User: A lone histidine sits beside a cluster of phenylalanines on the strands of my target, a bacterial CSD domain-containing protein. The binder is an antibody Fv.

Target: MKGKIKRLIRERGFGFITAEDDKEVFFHRSALAEEDFDALEEGTSVEFNLEEGPKGSRAVSVRVDS

Starting design: VH: EVQLLESGPGLVKPSQTLSLTCTVSGGSITSSYYDWSWIRQHPGKGLEWIGYIIIDIENVYNPSLKSRVAMSVDTSKNQFSLTLSSVTAADTAVYYCARVFGRLGYFDIWGQGTLVTVSS VL: DIQMTQSPSSLSASVGDRVTIACRASQSVRSFLNWYQQKPGKAPKLLIYAASNLQSGVPSRFSGSGSGTDFTLTISSVRPEDFATYFCQQAFAFPFTFGQGTKVDIK

A model of the two together, with the target as the first chain:
Amino acid sequence: MKGKIKRLIRERGFGFITAEDDKEVFFHRSALAEEDFDALEEGTSVEFNLEEGPKGSRAVSVRVDS
Amino acid sequence: EVQLLESGPGLVKPSQTLSLTCTVSGGSITSSYYDWSWIRQHPGKGLEWIGYIIIDIENVYNPSLKSRVAMSVDTSKNQFSLTLSSVTAADTAVYYCARVFGRLGYFDIWGQGTLVTVSS
Amino acid sequence: DIQMTQSPSSLSASVGDRVTIACRASQSVRSFLNWYQQKPGKAPKLLIYAASNLQSGVPSRFSGSGSGTDFTLTISSVRPEDFATYFCQQAFAFPFTFGQGTKVDIK
């Protein structure tokens, strides 16, 4: 699934992705495959998988596109 | 100074629900830096992370417990709570609440702990 | 889950000894590794966060090192108040996991 990083809450180690279906998806910094969370920028294009969480789906295996 | 204190019954019968509350004093439970966690320590054993709450955002539970665990927040009372359903003797432990520095995932303030015994 | 394995499980030391405790992760946790001290009947106390950063109020005889999978807690000259159990904890991935502990006893 593809999307763009919408917000980064750097002080708490998580962010949100606007997925290609316009849904907002939570991700924790541990969901990043290879990237440093502190080096990410809002608006970056990403690819990710969905995982079921207590409050709905969240993003895992998040990687920067190309 | 921020302090955390666990409260709740110390004895629970098998198959019942364990309920604990953590009261935060000396600071607000709502924070731009901190999340709130439950951790338990089995007798003579190591520590097990139960889960944590990112207030208004997400609850994250240990997969080993997630079908039985729920956590909630009452910001008006500056409290967060744990429930664990269908308990057995294996759930006998000292239960701690703790403050988490969210970015780095360390527990910098702990409650004193409360022993919960599951016994007939 | 990321397994955290400490070695040794216990050790004896005399006051003034250099003590080292190893912690190994089953996969890389980068520098998301924290250390705690626990005395009997007490809650754990944070010592080291993010592998090598000393928590405020912790004596400078404590230090941490390592990255990836292999980490070390060092007490440069152990004091009577340092006889306790020490735990490592990874914060790289959910669920957060702890090592089984290393008990440091007086010789």

How do they meet?

Model: All structures and outcomes here are predictions, so real binding may differ. Numbering is sequential along each chain; binder residues carry VH or VL, and the rest are the target's.

That histidine, His28, lies against VL Phe94. VH Ile54 and VH Ile57 cover the patch of Phe14, Phe16 and Phe26. Around it, VH Asp35, VH Glu58 and VH Arg103 form salt bridges with Arg12, Arg58 and Asp38, respectively. Each variant is built on and compared with the reference, the best design so far.

User: What does VL Phe94→Tyr do in CDR-L3?

Model: The variant ranks lower. Phenylalanine rests on target His28, whereas tyrosine yields no reliable pose. The added hydroxyl may lack room or a partner there.

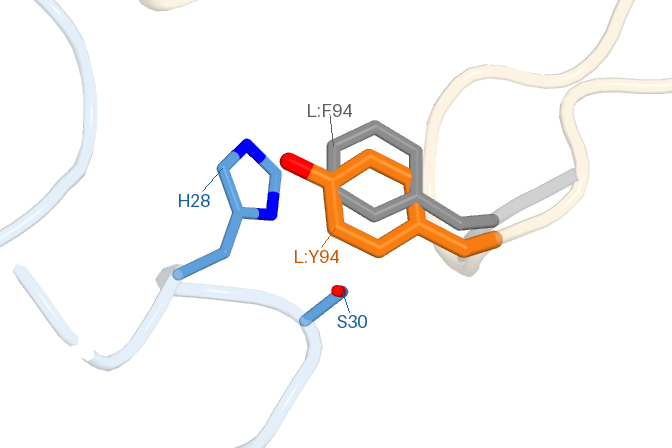
VL Phe94→Tyr near His28 and Ser30, with the old side chain gray, the new one orange and target residues blue. These views use one predicted model apiece and draw its polar contacts as dashes; the discussion ignores those that don't recur across predictions.

User: And VH Val60→Phe, in CDR-H2?

Model: Predicted binding is greatly improved. Valine only grazes target Arg58, while phenylalanine reaches Phe26, His28 and Arg58. VH Asn59 also gains a backbone hydrogen bond to Arg58. A broad ring probably suits this surface of aromatic and flat, charged groups. This becomes the reference.

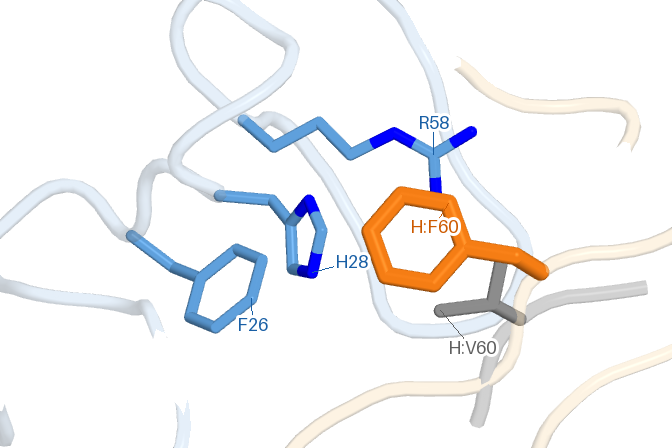
VH Val60→Phe with target Phe26, His28 and Arg58.

User: What about VH Tyr34→Gln with VH Gly102→Glu?

Model: The pair ranks far lower. VH 34 stays marginal to target Arg12. In CDR-H3, glycine only skims the target, while glutamate forms a salt bridge with Arg12, packs against Phe14 and His28, and hydrogen bonds to His28 and, through backbone, Arg29. VH Tyr52 also bonds to His28. These gains do not explain the drop, and neither replacement can be singled out.

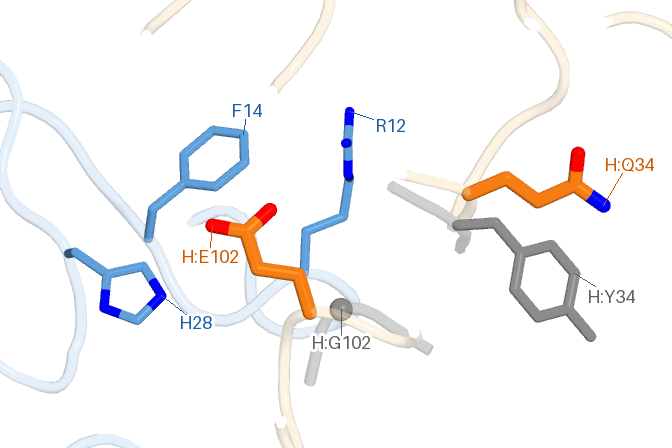
VH Gly102→Glu and VH Tyr34→Gln with target Arg12, Phe14 and His28.

User: How does VH Asn59→Asp fare?

Model: It is more likely to bind, by the model. Aspartate keeps asparagine's contact with target Pro54 and backbone hydrogen bond to Arg58, and adds a salt bridge with Lys55. A negative charge of nearly the same shape seems to suit this basic loop. The replacement is carried forward.

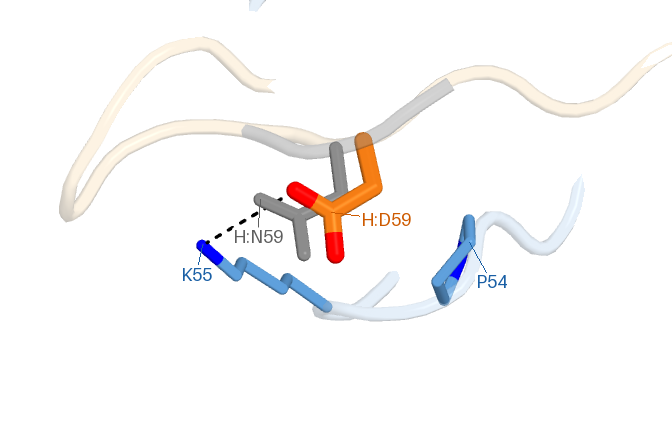
VH Asn59→Asp beside target Pro54 and Lys55.

User: And VH Ser32→Arg together with VL Ala93→Ile?

Model: This variant ranks higher and becomes the reference. In CDR-H1, serine only brushes target Arg12, whereas arginine lies along Glu11 and pairs with its charge. Isoleucine packs against Ser30, which alanine hardly reaches, and VL Phe92 gains a backbone hydrogen bond to Arg29. Either replacement, or both, could be responsible.

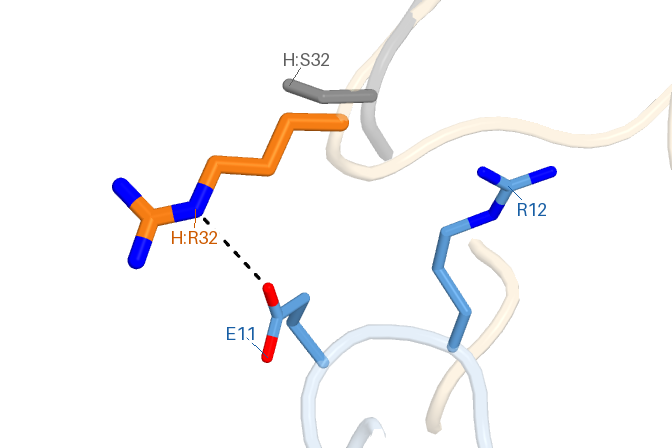
VH Ser32→Arg near target Glu11 and Arg12.

User: What happens with VH Arg103→Lys, in CDR-H3?

Model: Predicted binding is essentially unchanged, so arginine stays. Lysine preserves the packing against target Glu11 and the backbone hydrogen bonds with Glu11 and Arg29, but loses the salt bridge with Asp38. That bridge appears dispensable when a long, positive side chain remains.

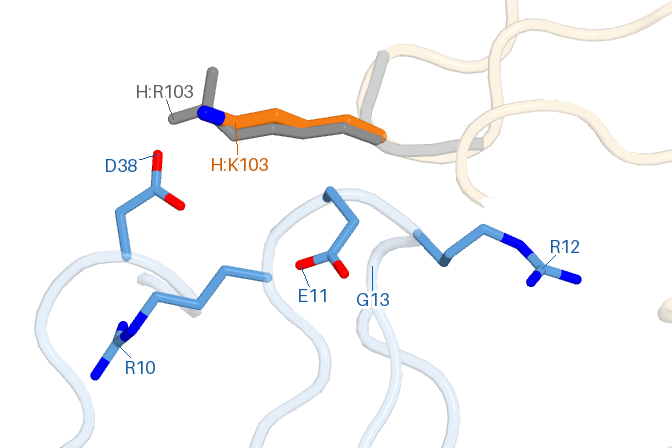
VH Arg103→Lys with target Arg10, Glu11, Arg12, Gly13 and Asp38.

User: What about VH Phe60→Leu plus VL Phe96→Ile?

Model: Together they rank far lower. Leucine holds target His28 but lets go of Phe26 and Arg58, and VL 96 loses its faint contact with Arg29. VH Ile57 gains Phe16 and VH Gly102 a backbone bond to Arg29, but the backbone bonds from VH Arg103 to Glu11 and VL Phe92 to Arg29 disappear, as does VL Ile93's contact with Ser30. Removing both rings may shift the whole interface.

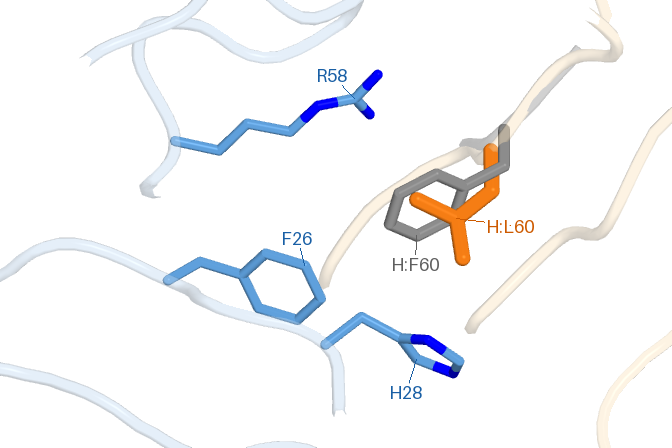
VH Phe60→Leu with target Phe26, His28 and Arg58.

User: And VL Phe92→Leu?

Model: It ranks about level, and the reference stands. The backbone hydrogen bond to target Arg29 gives way to glancing contacts with Arg29 and Ser30, and VL Ile93 comes off Ser30. Neither lost contact seems essential.

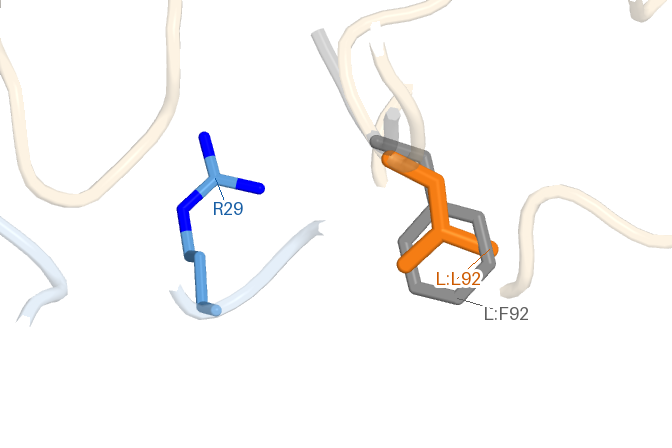
VL Phe92→Leu beside target Arg29.

User: How about VH Tyr61→Asp with VL Phe94→Gly?

Model: By the model, this variant is much less likely to bind. In the reference, the tyrosine lies against target Pro54 and the phenylalanine against His28; without them, the placement of the Fv is uncertain. Lost aromatic packing is a plausible cause, though the share of each is unknown.

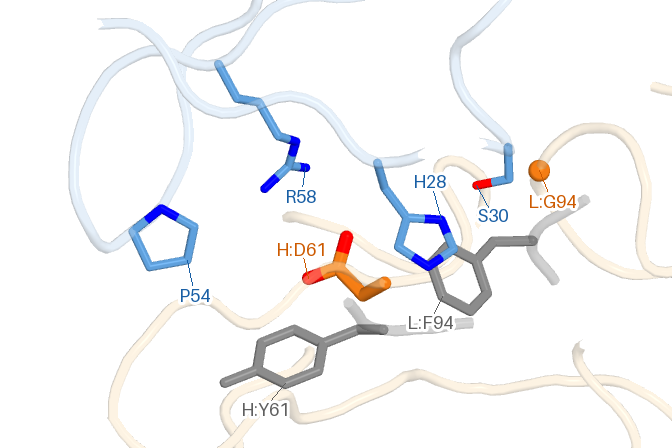
VL Phe94→Gly and VH Tyr61→Asp with target His28, Ser30, Pro54 and Arg58.

User: What does VH Tyr33→Gly do?

Model: Predicted binding is reduced. Tyrosine packs against target Glu11, while glycine only skirts Glu11 and Arg12. The backbone hydrogen bonds from VH Ser31 to Arg12 and VH Arg103 to Glu11 also vanish. The ring may help seat the binder on this loop, and glycine may loosen CDR-H1.

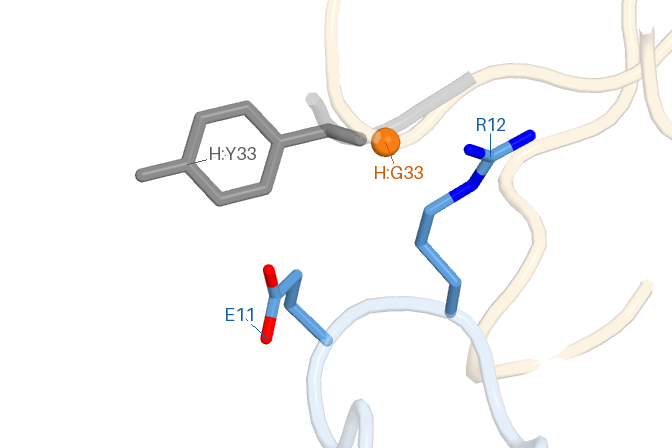
VH Tyr33→Gly near target Glu11 and Arg12.

User: And VH Phe60→Leu by itself?

Model: It ranks lower, though less severely than with VL Phe96→Ile, which suggests that replacement adds a cost. Leucine here still reaches target Phe26, His28 and Arg58. However, VH Glu58 loses its packing against Arg58 and its hydrogen bond to the Lys55 backbone, and VL Ile93 leaves Ser30. Since valine also trails phenylalanine, a flat ring probably fits better than a branched chain.

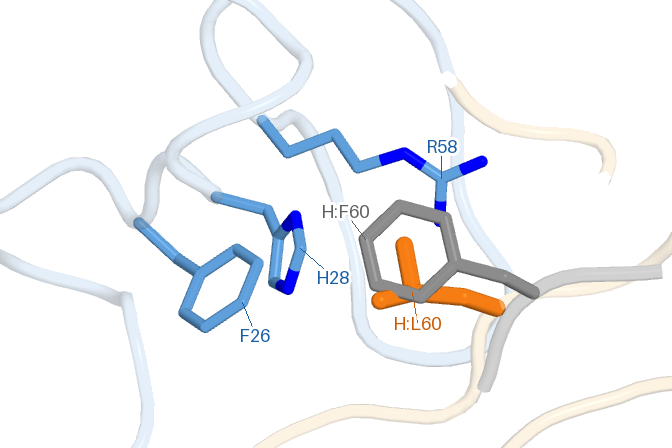
VH Phe60→Leu alone, with target Phe26, His28 and Arg58.

User: What about VL Ala91→Pro?

Model: There is no real change in predicted binding, and alanine stays. Both residues make the backbone hydrogen bond to target Arg29. Proline has no amide hydrogen, so the bond presumably uses its carbonyl.

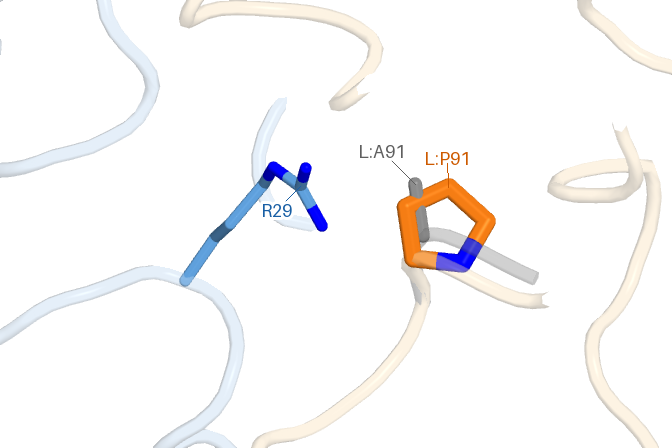
VL Ala91→Pro beside target Arg29.

User: And VL Arg30→Leu, in CDR-L1?

Model: Predicted binding is sharply reduced. Arginine lies against target Asp36 in a salt bridge, while leucine finds no lasting contact. VL Phe92 also loses its backbone bond to Arg29. This acidic stretch apparently calls for both reach and positive charge.

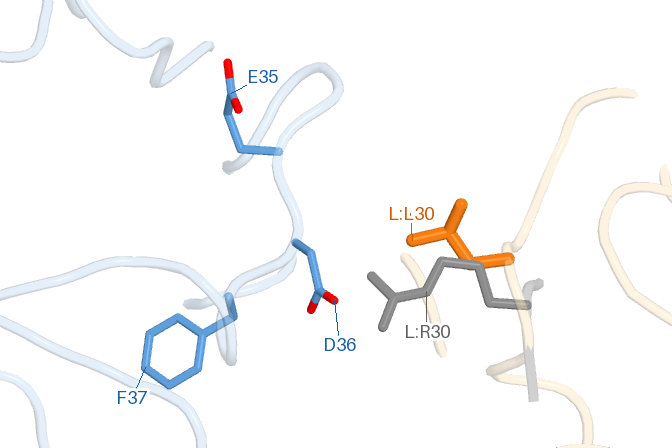
VL Arg30→Leu with target Glu35, Asp36 and Phe37.

User: How do VH Tyr33→His and VL Ala91→Trp fare together?

Model: They rank far lower. Histidine still packs against target Glu11, and tryptophan keeps the backbone bond to Arg29 while adding packing there. Yet the backbone bonds from VH Ser31 to Arg12 and VH Arg103 to Arg29 are lost. Tryptophan may crowd Arg29, or histidine may support CDR-H1 less well; this variant cannot separate the two.

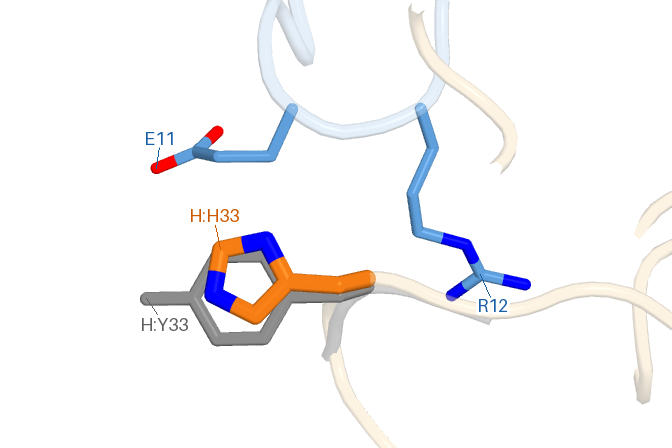
VH Tyr33→His near target Glu11 and Arg12.

User: What about VH Arg103→His?

Model: The model finds it less likely to bind. Histidine keeps the backbone bonds, spreads its packing from target Glu11 to Arg12, Gly13, Arg29, Phe37 and Asp38, and hydrogen bonds to Arg29 and Asp38. The salt bridge goes, but lysine loses that without penalty. A rigid, mostly neutral ring may suit this spot less than a flexible, positive chain.

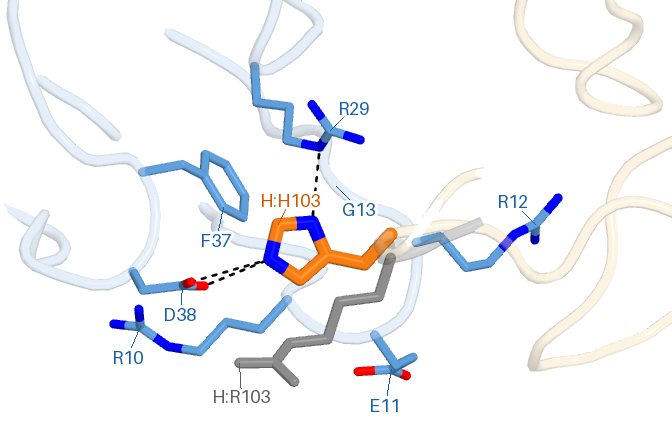
VH Arg103→His with target Arg10, Glu11, Arg12, Gly13, Arg29, Phe37 and Asp38.

User: And VH Ile57→Phe with VH Gly102→Trp?

Model: This pair ranks far lower. In the reference, the isoleucine covers target Phe14 and Phe26, and the glycine lightly touches Glu11, Arg12, Gly13 and Arg29. With both enlarged, no dependable pose emerges, perhaps through crowding at either position.

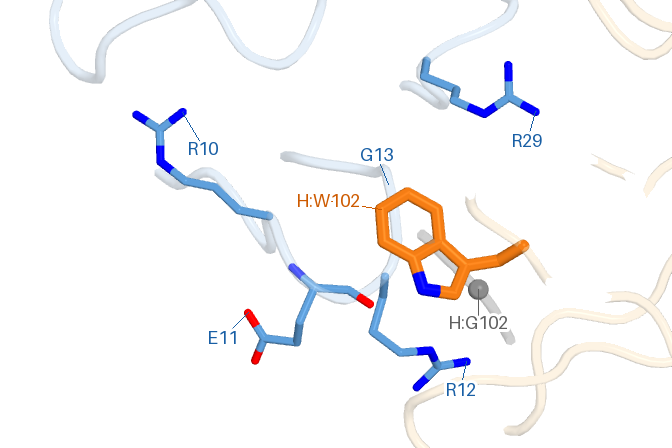
VH Gly102→Trp from the paired variant, with target Arg10, Glu11, Arg12, Gly13 and Arg29.

User: What does VH Gly102→Trp do alone?

Model: Predicted binding is greatly reduced, again without a trustworthy pose. Tryptophan is therefore enough to cause such a drop, leaving the effect of VH Ile57→Phe unknown. Glycine's light contacts may mark a tight space, or a backbone shape that other residues adopt poorly. Either would also fit the glutamate variant.

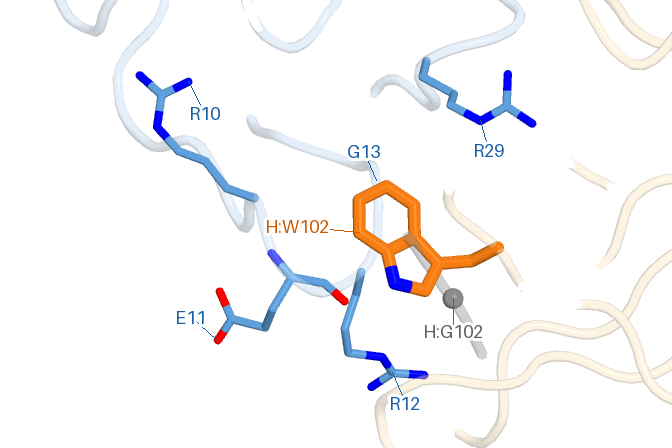
VH Gly102→Trp alone, with target Arg10, Glu11, Arg12, Gly13 and Arg29.

User: Which design is best overall?

Model: The reference carrying VH Ser32→Arg, VH Asn59→Asp, VH Val60→Phe and VL Ala93→Ile ranks far above the start, with a confidently predicted interface.

Final design: VH: EVQLLESGPGLVKPSQTLSLTCTVSGGSITSRYYDWSWIRQHPGKGLEWIGYIIIDIEDFYNPSLKSRVAMSVDTSKNQFSLTLSSVTAADTAVYYCARVFGRLGYFDIWGQGTLVTVSS VL: DIQMTQSPSSLSASVGDRVTIACRASQSVRSFLNWYQQKPGKAPKLLIYAASNLQSGVPSRFSGSGSGTDFTLTISSVRPEDFATYFCQQAFIFPFTFGQGTKVDIK

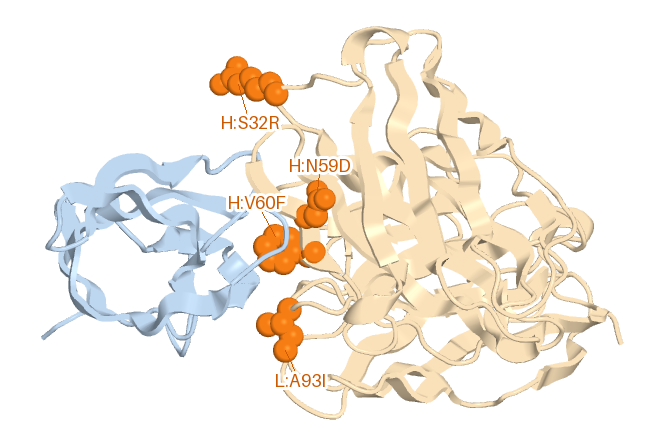
The whole final complex, with the target pale blue, the binder pale orange and side chains that differ from the start as orange spheres.

User: What does this target want from a binder?

Model: The predictions favor a hydrophobic center, with phenylalanine at VH 60 against target Phe26, His28 and Arg58, and at VL 94 against His28. VH Ile54 and VH Ile57 cover Phe14 and Phe26, and VH Tyr61 meets Pro54, though none of these is varied alone.

Around that center, they favor complementary charges: aspartate at VH 59 for Lys55, arginine at VL 30 for Asp36, and arginine or lysine at VH 103. Target Glu11 is met by tyrosine at VH 33 and arginine at VH 32, the latter favored jointly with VL Ile93. VL 91 tolerates proline, and VL 92 leucine.

They disfavor bulk in place of VH Gly102, a branched chain at VH 60, tyrosine at VL 94, histidine at VH 103, and loss of the VH Tyr33 ring or the VL Arg30 charge. Extra contacts alone do not ensure better predicted binding.